# Reading a nanobody interface on a transglutaminase-like protein

The target is a bacterial transglutaminase-like domain-containing protein, and the sequence here may be just one domain of it.

Target sequence: MKMRGKCVFNYQVNNPTPVSMMLRPRRQGGQAIYKENFDIDPSVHFSEFIDSYGNSCQRATLPMGQVTITAEVEADVVETPQLPNPLPGFVNIEELPDDIMLYILPSRYCQSDLSQIYNLASQIVGNAAPGYQQVEAIRSWVHQNVNYQYGVTNSTTTALDLVNNRTGVCRDFTHLVIALCRSLNIPARMTVGYIDKLEVMDLHAWVEAYLGDQWYTFDSVQENTHGYRIEIGHGRDAADVAMVTQFGNMQLQNMTVETQLLEAENA

Its binding site consists mostly of loops and strands, and the binder facing it is a 117-residue nanobody.

Starting design: EVQLVESGGGLVQPGGSLTLSCAASGFTKSAKVMAWYRQAPGKKRELVAYIKLSGRTYYMKSVKGRFTISRDNAKNSVYLQMNSLRAEDTAVYYCAAIYSHFDDPYWGQGTLVTVSS

Folding the sequences together gives this model.
């Protein structure tokens, strides 16, 4: 299946403003991107680099005035999840790849080292088989026990706050699933990108958990994880996956996100 | 410059009604979510109601059935019709606009609603 994703940011820039962006989809890990466009209007010089997570990042100084940033991608995608039979199991810590180890440690928004988080995770998973079934129990529990509401959380809200308040948006849902997984020594990371359907289209965040020898997608905002996705990037939590970080005075006037499933054309 | 400007606050007796308005300027499109919050003296700001671009609404429990949120996307405006007002509804009411759940909301300056005999 082919999928197009497009996001457009319109800013009022009040002073020339340095920005760091993570708007172009990462190519590491074999994501099959066959078309891509990235544009800043008015035209400015920008540089690119790969961060420590393999995310494609852009830097520029935006000029004063009206600035439009457009990112567009077309990729070959498969419907998530793609599950083996039998389901993937828990990976013992001594068998984890070196670059996965950071995803079992606590992070800024995911306090996976707190006994309250571990105790909740243990209650949720009960007698579930180690691995995929435990993560699915966590995902389903968060979906059922946290209310999706705008404006009740902010950029400082953590997984522990969500345990206590039981309300938030996709970032908060994702952080709680991650914290619960890590408390059970299951590597988990925050992934951001495009999804084929949302009630009100926006960029989306979900969990990937390392099970068996692969990363598997878990989306606690959905009743059941499903859909077609294009990853932009991933990291430990929201601290690592900011789409636009500004170092100055500018205001977002509008953001649009569009996704479209495309039929594959014969050559 | 982007701005949210509230109006329609004032003094009203218990059981009365008010309509709050919020006009968004400097934005190029309608927000994905428009919301009303309130903050009573000495209390935390709380979500009162929101309305999504799709038309779906949310109301806090204590105002459901009494308050109605609506939006006019052509005017980039949101409204809160408040009926059967009670003393506990006294607060500064803030308009908020949300363009992405990855960004913080934009806030208005607030409008005072006082419900008193």
């Amino acid at each position: 299946m082919k999928m197009r994703g497009k996001c457009v940011f319109n800013y009022q820039v009040n002073n020339p403003t340095p920005v760091s962006m993570m708007l172009r989809p990462r190519r590491q890990g074999g994501q099959a991107i066959y078309k891509e466009n990235f544009d800043i209007d008015p035209s400015v010089h920008f540089s690119e680099f790969i961060d420590s997570y393999g995310n494609s990042c852009q830097r520029a100084t935006l000029p004063m005035g009206q600035v439009t940033i457009t990112a567009e991608v077309e990729a070959d995608v498969v419907e998530t999840p793609q599950l083996p039979n039998p389901l993937p199991g828990f990976v013992n810590i001594e068998e984890l790849p070196d670059d996965i180890m950071l995803y079992i440690l606590p992070s800024r928004y995911c306090q996976s080292d707190l006994s309250q988080i571990y105790n909740l995770a243990s209650q949720i998973v009960g007698n579930a088989a180690p691995g995929y079934q435990q993560v699915e129990a966590i995902r389903s529990w968060v979906h059922q026990n946290v209310n999706y509401q705008y404006g009740v959380t902010n950029s400082t809200t953590t997984a522990l706050d969500l345990v206590n308040n039981r309300t938030g948006v996709c970032r908060d849902f994702t952080h709680l699933v991650i914290a619960l997984c890590r408390s059970l020594n299951i590597p988990a990371r925050m992934t951001v990108g495009y999804i084929d359907k949302l009630e009100v289209m926006d960029l989306h965040a979900w969990v990937e958990a390392y099970l068996g020898d692969q990363w598997y997608t878990f989306d606690s905002v959905q009743e059941n994880t499903h859909g077609y996705r294009i990853e932009i990037g991933h990291g430990r939590d929201a601290a690592d996956v900011a789409m636009v970080t500004q170092f100055g005075n500018m205001q977002l006037q509008n953001m649009t996100v569009e996704t479209q499933l495309l039929e594959a054309e014969n050559a | 410059e982007v701005q949210l400007v509230e109006s329609g606050g004032g003094l009203v007796q218990p059981g009365g009604s008010l309509t709050l308005s919020c006009a968004a300027s400097g934005f190029t499109k309608s927000a994905k979510v428009m919301a009303w919050y309130r903050q009573a003296p000495g209390k935390k700001r709380e979500l009162v109601a929101y309305i999504k671009l799709s038309g779906r609404t949310y109301y806090m429990k204590s105002v459901k059935g009494r308050f109605t949120i609506s939006r006019d996307n052509a005017k980039n405006s949101v409204y809160l019709q408040m009926n059967s007002l009670r003393a506990e509804d006294t607060a500064v009411y803030y308009c908020a606009a949300i363009y992405s759940h990855f960004d913080d909301p934009y806030w208005g300056q607030g409008t005072l609603v006082t419900v008193s005999s």

Residues are numbered sequentially along each chain, not by an antibody scheme. At the start, the binder's Val33, Tyr50, Lys52 and Ile98 gather around target Tyr150, while CDR2 forms salt bridges with target Glu199. CDR3 lies against the target's Val169, Cys170 and the stretch from Asp202 to Ala205, and CDR1 meets the target strand around Gln253.

Every structure and outcome described here comes from computational prediction, and none has been measured.

## 1. Y99F and D103E

What happens when CDR3 loses a hydroxyl through Y99F and lengthens an acid through D103E? The modelled interface improves greatly over the starting design.

Binder Tyr99 only grazes the target, whereas Phe99 rests against target Leu252, Gln253 and Asn254. Binder Glu103 likewise settles on Leu252, which Asp103 hardly reaches. Nearby, binder Ser100 gains contact with target Met255, and binder Tyr50 forms hydrogen bonds to target Gln149 and the Tyr150 backbone, although three hydrogen bonds disappear elsewhere. Closer packing along the strand probably explains the gain, but neither change can be credited alone. Both enter the running best.

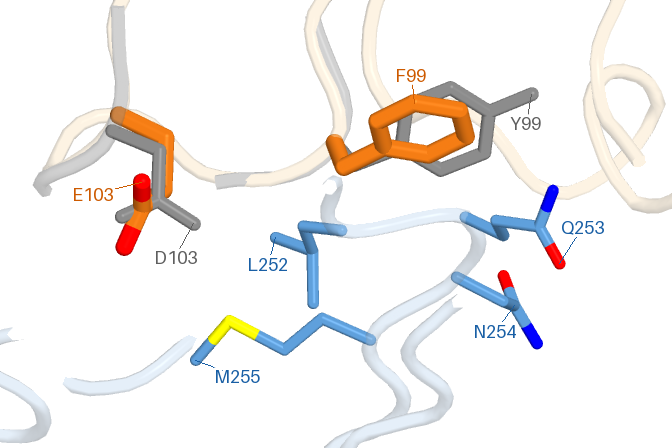
Y99F and D103E beside target Leu252, Gln253, Asn254 and Met255, with old side chains gray, new ones orange and target residues blue. Throughout, dashed lines are the polar contacts of just the one model drawn; the text follows the consensus of the predictions, so the two can differ.

## 2. K32V, S100E and D104S

How does K32V in CDR1 fare alongside S100E and D104S in CDR3? The combination is predicted to destabilize the complex severely, and it is dropped.

In the running best, binder Lys32 touches target Val200 and Asp202 and bonds to the Met255 backbone. Binder Ser100 hydrogen-bonds to Asp202, while Asp104 makes little contact. The variant cannot be placed reliably on the target, so its contacts are unknown. Removing a positive charge and adding a negative one beside Asp202 could cause repulsion, though the three changes cannot be separated here.

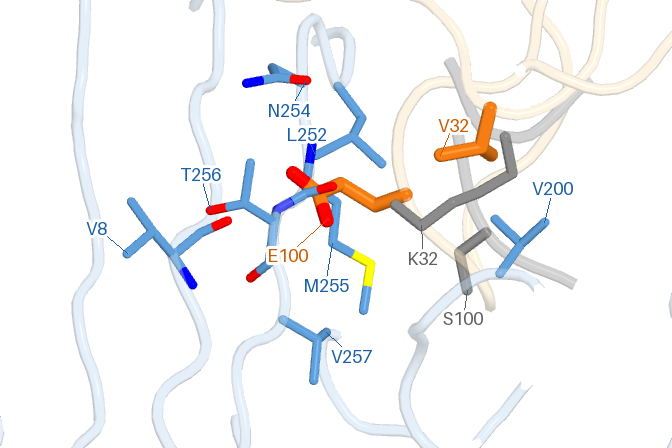
K32V and S100E laid onto the earlier design's pose, near target Val200, Leu252, Asn254 and Met255.

## 3. F27I, S30L and S100T

What about two aliphatic residues in CDR1, F27I and S30L, with an extra methyl from S100T? The modelled interface deteriorates, so the running best stands.

Binder Phe27 and Ser30 brush target Gln253 and Asn254, respectively, and their replacements find no lasting contact. Binder Thr100 preserves serine's contacts with target Asp202 and Met255, but binder Lys32 loses its hold on both. Either a shifted CDR1 or crowding by the methyl might be responsible.

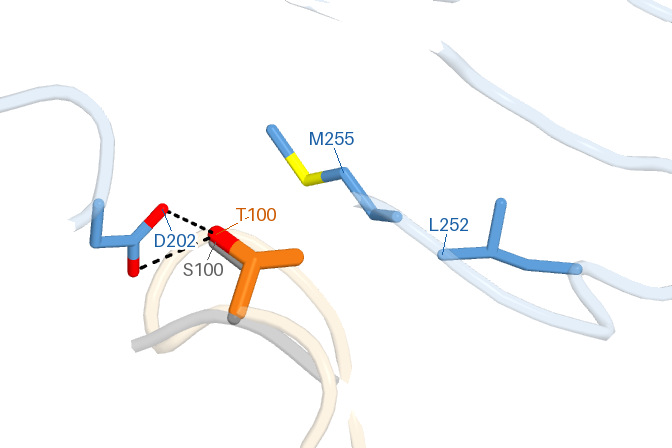
S100T with target Asp202, Leu252 and Met255.

## 4. Y58T

What follows when Y58T trades a CDR2 ring for a short polar side chain? The modelled interface deteriorates sharply, and Tyr58 stays.

Binder Tyr58 lies against target Gln149, whereas Thr58 has no stable partner. Binder Tyr50 also loses both its hydrogen bonds to that loop, and binder Lys52 comes away from target Tyr150. New backbone hydrogen bonds near target Gln253 apparently cannot make up for a looser grip on the Tyr150 loop.

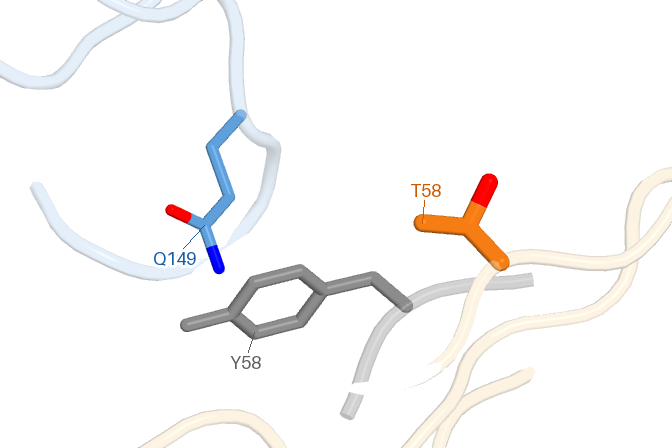
Y58T next to target Gln149.

## 5. H101V

How does the site respond to H101V, which puts a small hydrophobic residue in the middle of CDR3? This change is predicted to stabilize the complex and joins the running best.

Binder His101 hydrogen-bonds to target Tyr148 and the Leu203 backbone. Val101 gives up those bonds and the packing against target Cys170 and Asp202, yet still touches Tyr150 and Val169 and keeps its backbone bond to Asp202. Burying a polar group means stripping away its water, and histidine's bonds may not repay that cost between these largely nonpolar neighbours.

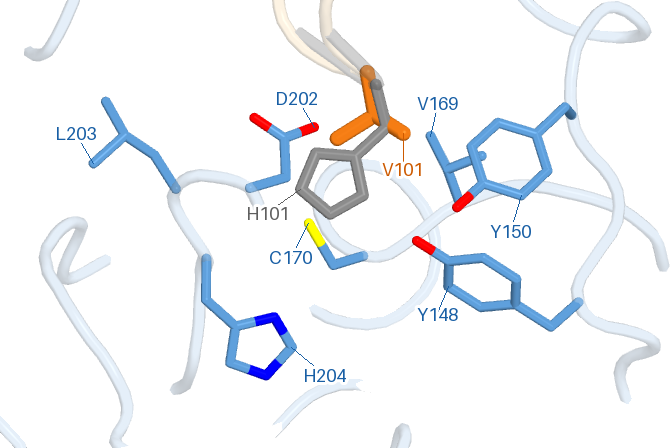
H101V among target Tyr148, Tyr150, Val169, Cys170, Asp202 and Leu203.

## 6. L53M

Does it matter if L53M makes a CDR2 side chain longer and more flexible? The modelled interface holds level, and leucine is retained.

Binder Leu53 leans on target Val200, while Met53 makes no consistent contact. That leucine contact therefore seems to contribute little.

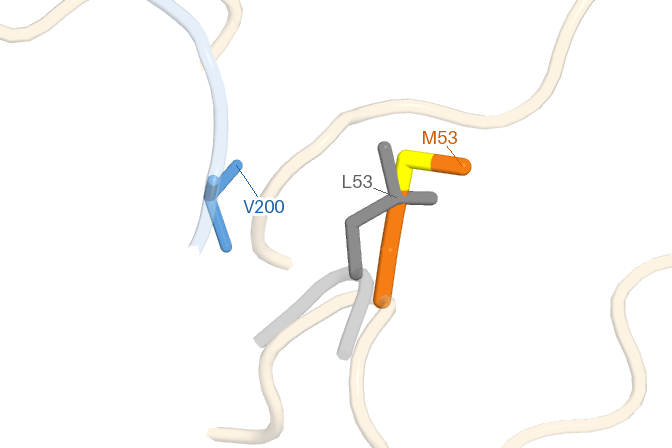
L53M beside target Val200.

## 7. S30H, V33M and D104S

What comes of enlarging two CDR1 residues with S30H and V33M while D104S removes a charge? Together they are predicted to destabilize the complex greatly, and none is kept.

Binder Ser30 hydrogen-bonds to target Asn254 in the running best, but His30 only skims it. Binder Met33 meets target Tyr150 as valine does, and Ser104 loses a faint contact with target Ser155. Binder Tyr50 again loses both hydrogen bonds. The longer methionine may disturb the cluster around Tyr150, although this variant does not isolate it.

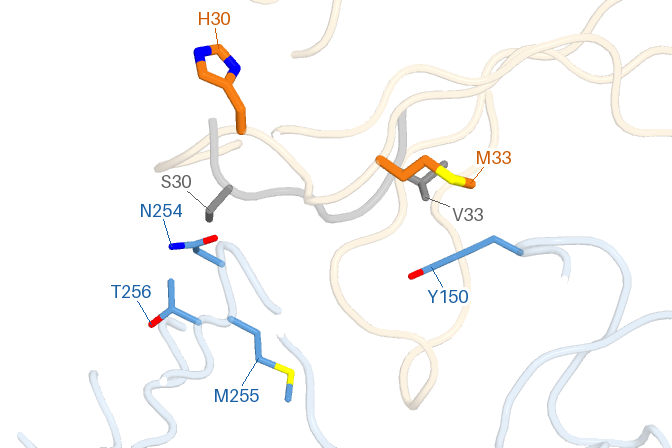
V33M and S30H with target Tyr150, Asn254, Met255 and Thr256.

## 8. Y58D

What does an acid do in place of the CDR2 ring, as in Y58D? Predicted stability is essentially unchanged, and the running best keeps tyrosine.

Binder Asp58 replaces packing against target Gln149 with a hydrogen bond to it. Binder Tyr50 loses its own bond to Gln149 but now presses against that residue, as does binder Leu47. Set beside Y58T, this suggests that engaging Gln149 matters more than having a ring.

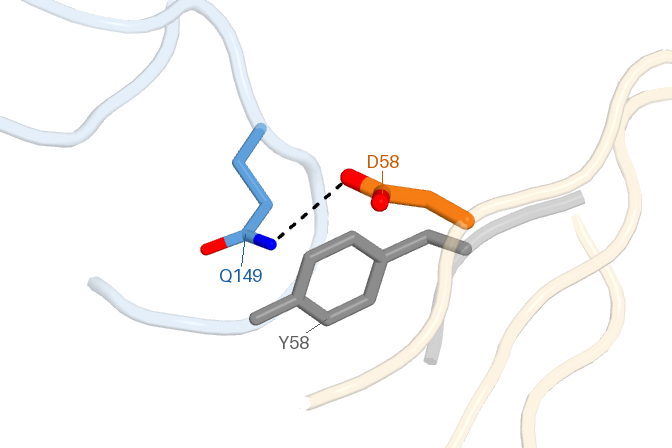
Y58D next to target Gln149.

## 9. K52I and E103F

Suppose K52I in CDR2 and E103F in CDR3 turn two charged residues hydrophobic: what then? The modelled interface comes out about even, and neither change is adopted here.

Binder Ile52 keeps lysine's contacts with target Tyr150 and Val200 but swaps the Glu199 salt bridge for simple packing. Binder Phe103 reaches beyond target Leu252 to Phe9, Val244 and Met255, while binder Ser54 lets go of Glu199. The added hydrophobic contact may offset the polar losses, or both may matter little.

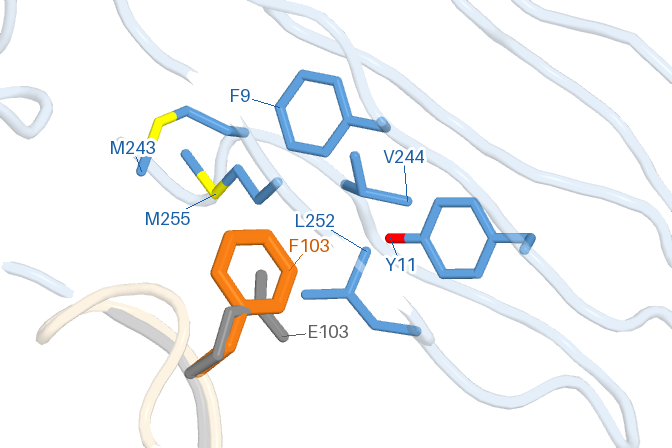
E103F among target Phe9, Val244, Leu252 and Met255.

## 10. S54G

What is the effect of removing a CDR2 side chain altogether with S54G? It makes no appreciable difference to the modelled interface, and serine remains.

Binder Ser54 touches and hydrogen-bonds to target Glu199, and Gly54 does neither. The bond appears dispensable, perhaps because the binder's salt bridges already engage that acid.

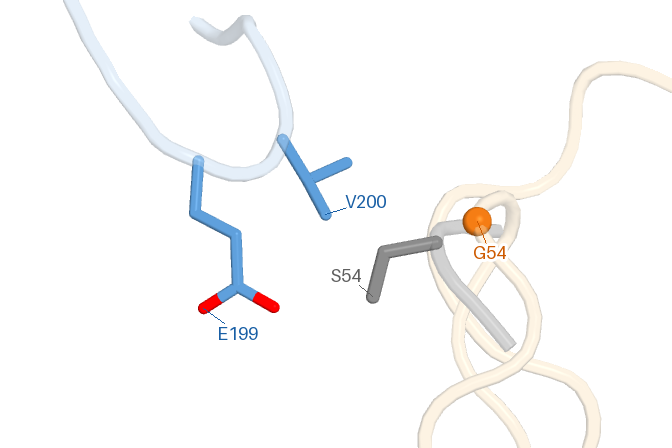
S54G near target Glu199 and Val200.

## 11. V101N

How does an amide compare with valine when V101N alters CDR3? The modelled interface deteriorates heavily, so valine stays.

Binder Asn101 gains a hydrogen bond to target Tyr148 and contact with Cys170. It keeps valine's contacts with target Val169 and Asp202 but loses the one with Tyr150. Both polar residues tried here bond to Tyr148, and both trail valine, which suggests that nonpolar packing against Tyr150 is worth more than that bond.

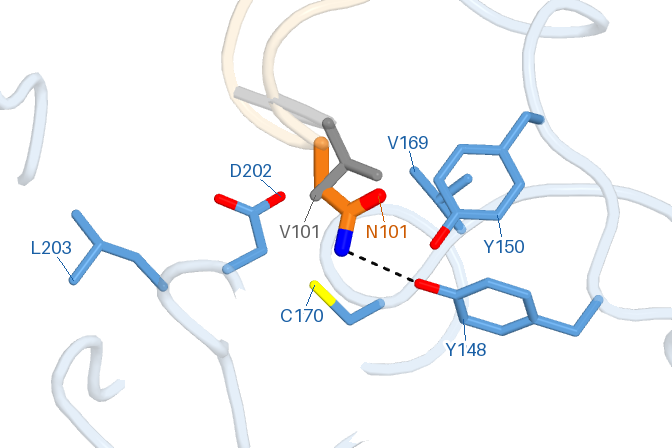
V101N among target Tyr148, Tyr150, Val169, Cys170 and Asp202.

## 12. K52I, E103F and D104E

What if K52I and E103F are joined by D104E? The complex is predicted to be about as stable as the running best, which stays in place.

Binder Ile52 again trades the salt bridge to target Glu199 for packing, and Phe103 again reaches the hydrophobic patch around target Phe9. Binder Glu104, like aspartate, only brushes target Ser155, so its extra length seems to add nothing.

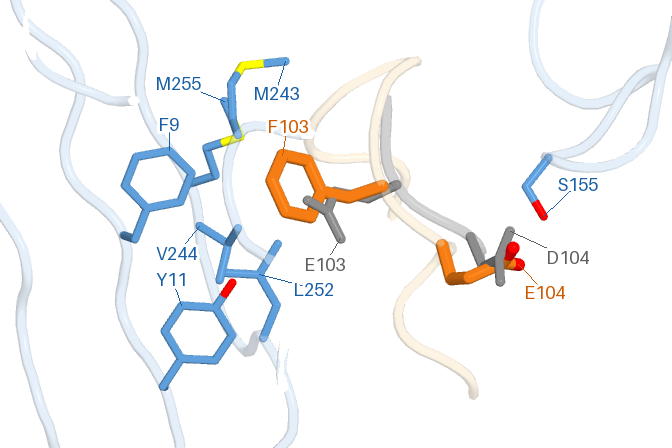
E103F and D104E with target Phe9, Ser155, Val244, Leu252 and Met255.

## 13. K32V, E103S and D104S

Where does removing three charges through K32V, E103S and D104S leave the design? The modelled interface is much the same, and the changes are not carried forward.

Binder Val32 sits against target Tyr150 and Val200, giving up lysine's contacts with Asp202 and Met255. The two serines make little or no contact, while binder Phe99 picks up target Met255. Because K32V and D104S are tolerated here, S100E becomes the likeliest cause of the second variant's result, although the surrounding sequences differ.

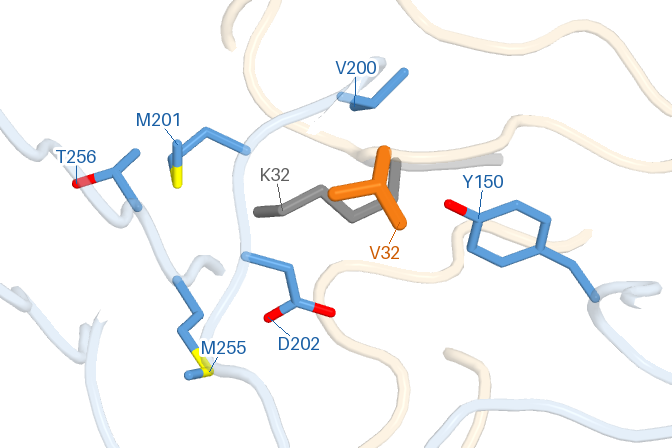
K32V near target Tyr150, Val200, Asp202 and Met255.

## 14. A31T, K52I and L53P

What results from A31T in CDR1 combined with K52I and L53P in CDR2? The modelled interface improves, and this variant becomes the running best.

Binder Ile52 lies against target Tyr150, Glu199 and Val200 without lysine's salt bridge, and Pro53 takes over leucine's contact with Val200. Neither alanine nor threonine at binder position 31 holds a target contact. Binder Val33 gains Val200, Lys32 leaves Val200 and Asp202 for a hydrogen bond to target Asn254, and Tyr50 loses its bond to the Tyr150 backbone.

The other variants containing K52I show no gain, so Pro53 or Thr31 may be involved. Proline could stiffen CDR2 in a suitable shape, but the contacts do not settle the cause.

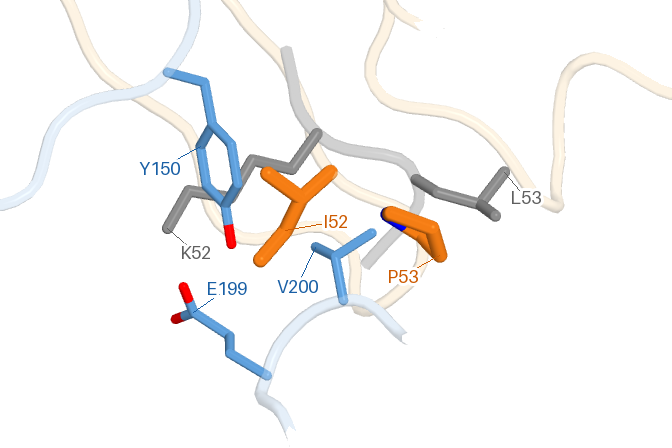
K52I and L53P against target Tyr150, Glu199 and Val200.

## What this target wants from a binder

The best design overall carries A31T, K52I, L53P, Y99F, H101V and D103E. Its interface is modelled with confidence and improves greatly on the start.

Final design: EVQLVESGGGLVQPGGSLTLSCAASGFTKSTKVMAWYRQAPGKKRELVAYIIPSGRTYYMKSVKGRFTISRDNAKNSVYLQMNSLRAEDTAVYYCAAIFSVFEDPYWGQGTLVTVSS

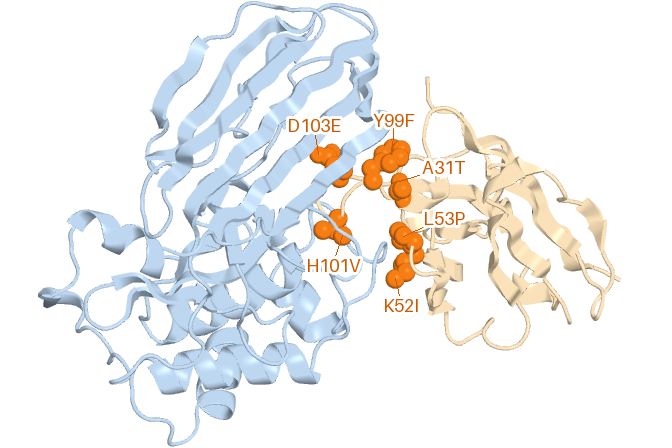
The whole final complex, with the target pale blue, the binder pale orange and side chains that differ from the start as orange spheres.

The predictions favor a largely nonpolar ring of residues around target Tyr150, built from binder Val33, Tyr50, Ile52, Ile98 and Val101, with Pro53 beside target Val200. The evidence is clearest at position 101, where valine outperforms histidine and asparagine. Along the target strand from Leu252 to Met255, they favor binder Phe99 paired with Glu103, though position 103 also accepts phenylalanine or serine in the combinations tried. Binder Phe102, never varied, covers target Cys170 and Leu203 to Ala205.

Among polar contacts, the predictions favor a small serine at binder position 100 facing target Asp202, and a residue at 58 that engages target Gln149. Binder Arg56 retains a salt bridge to target Glu199, while those from position 52 and the hydrogen bond from 54 appear expendable.

They argue against asparagine at 101 and threonine at 58 and, less certainly, against an acid at 100 or extra bulk at 30 and 33. They also disfavor changes that cost binder Tyr50 both of its hydrogen bonds to the target's Tyr150 loop, although losing one is tolerated.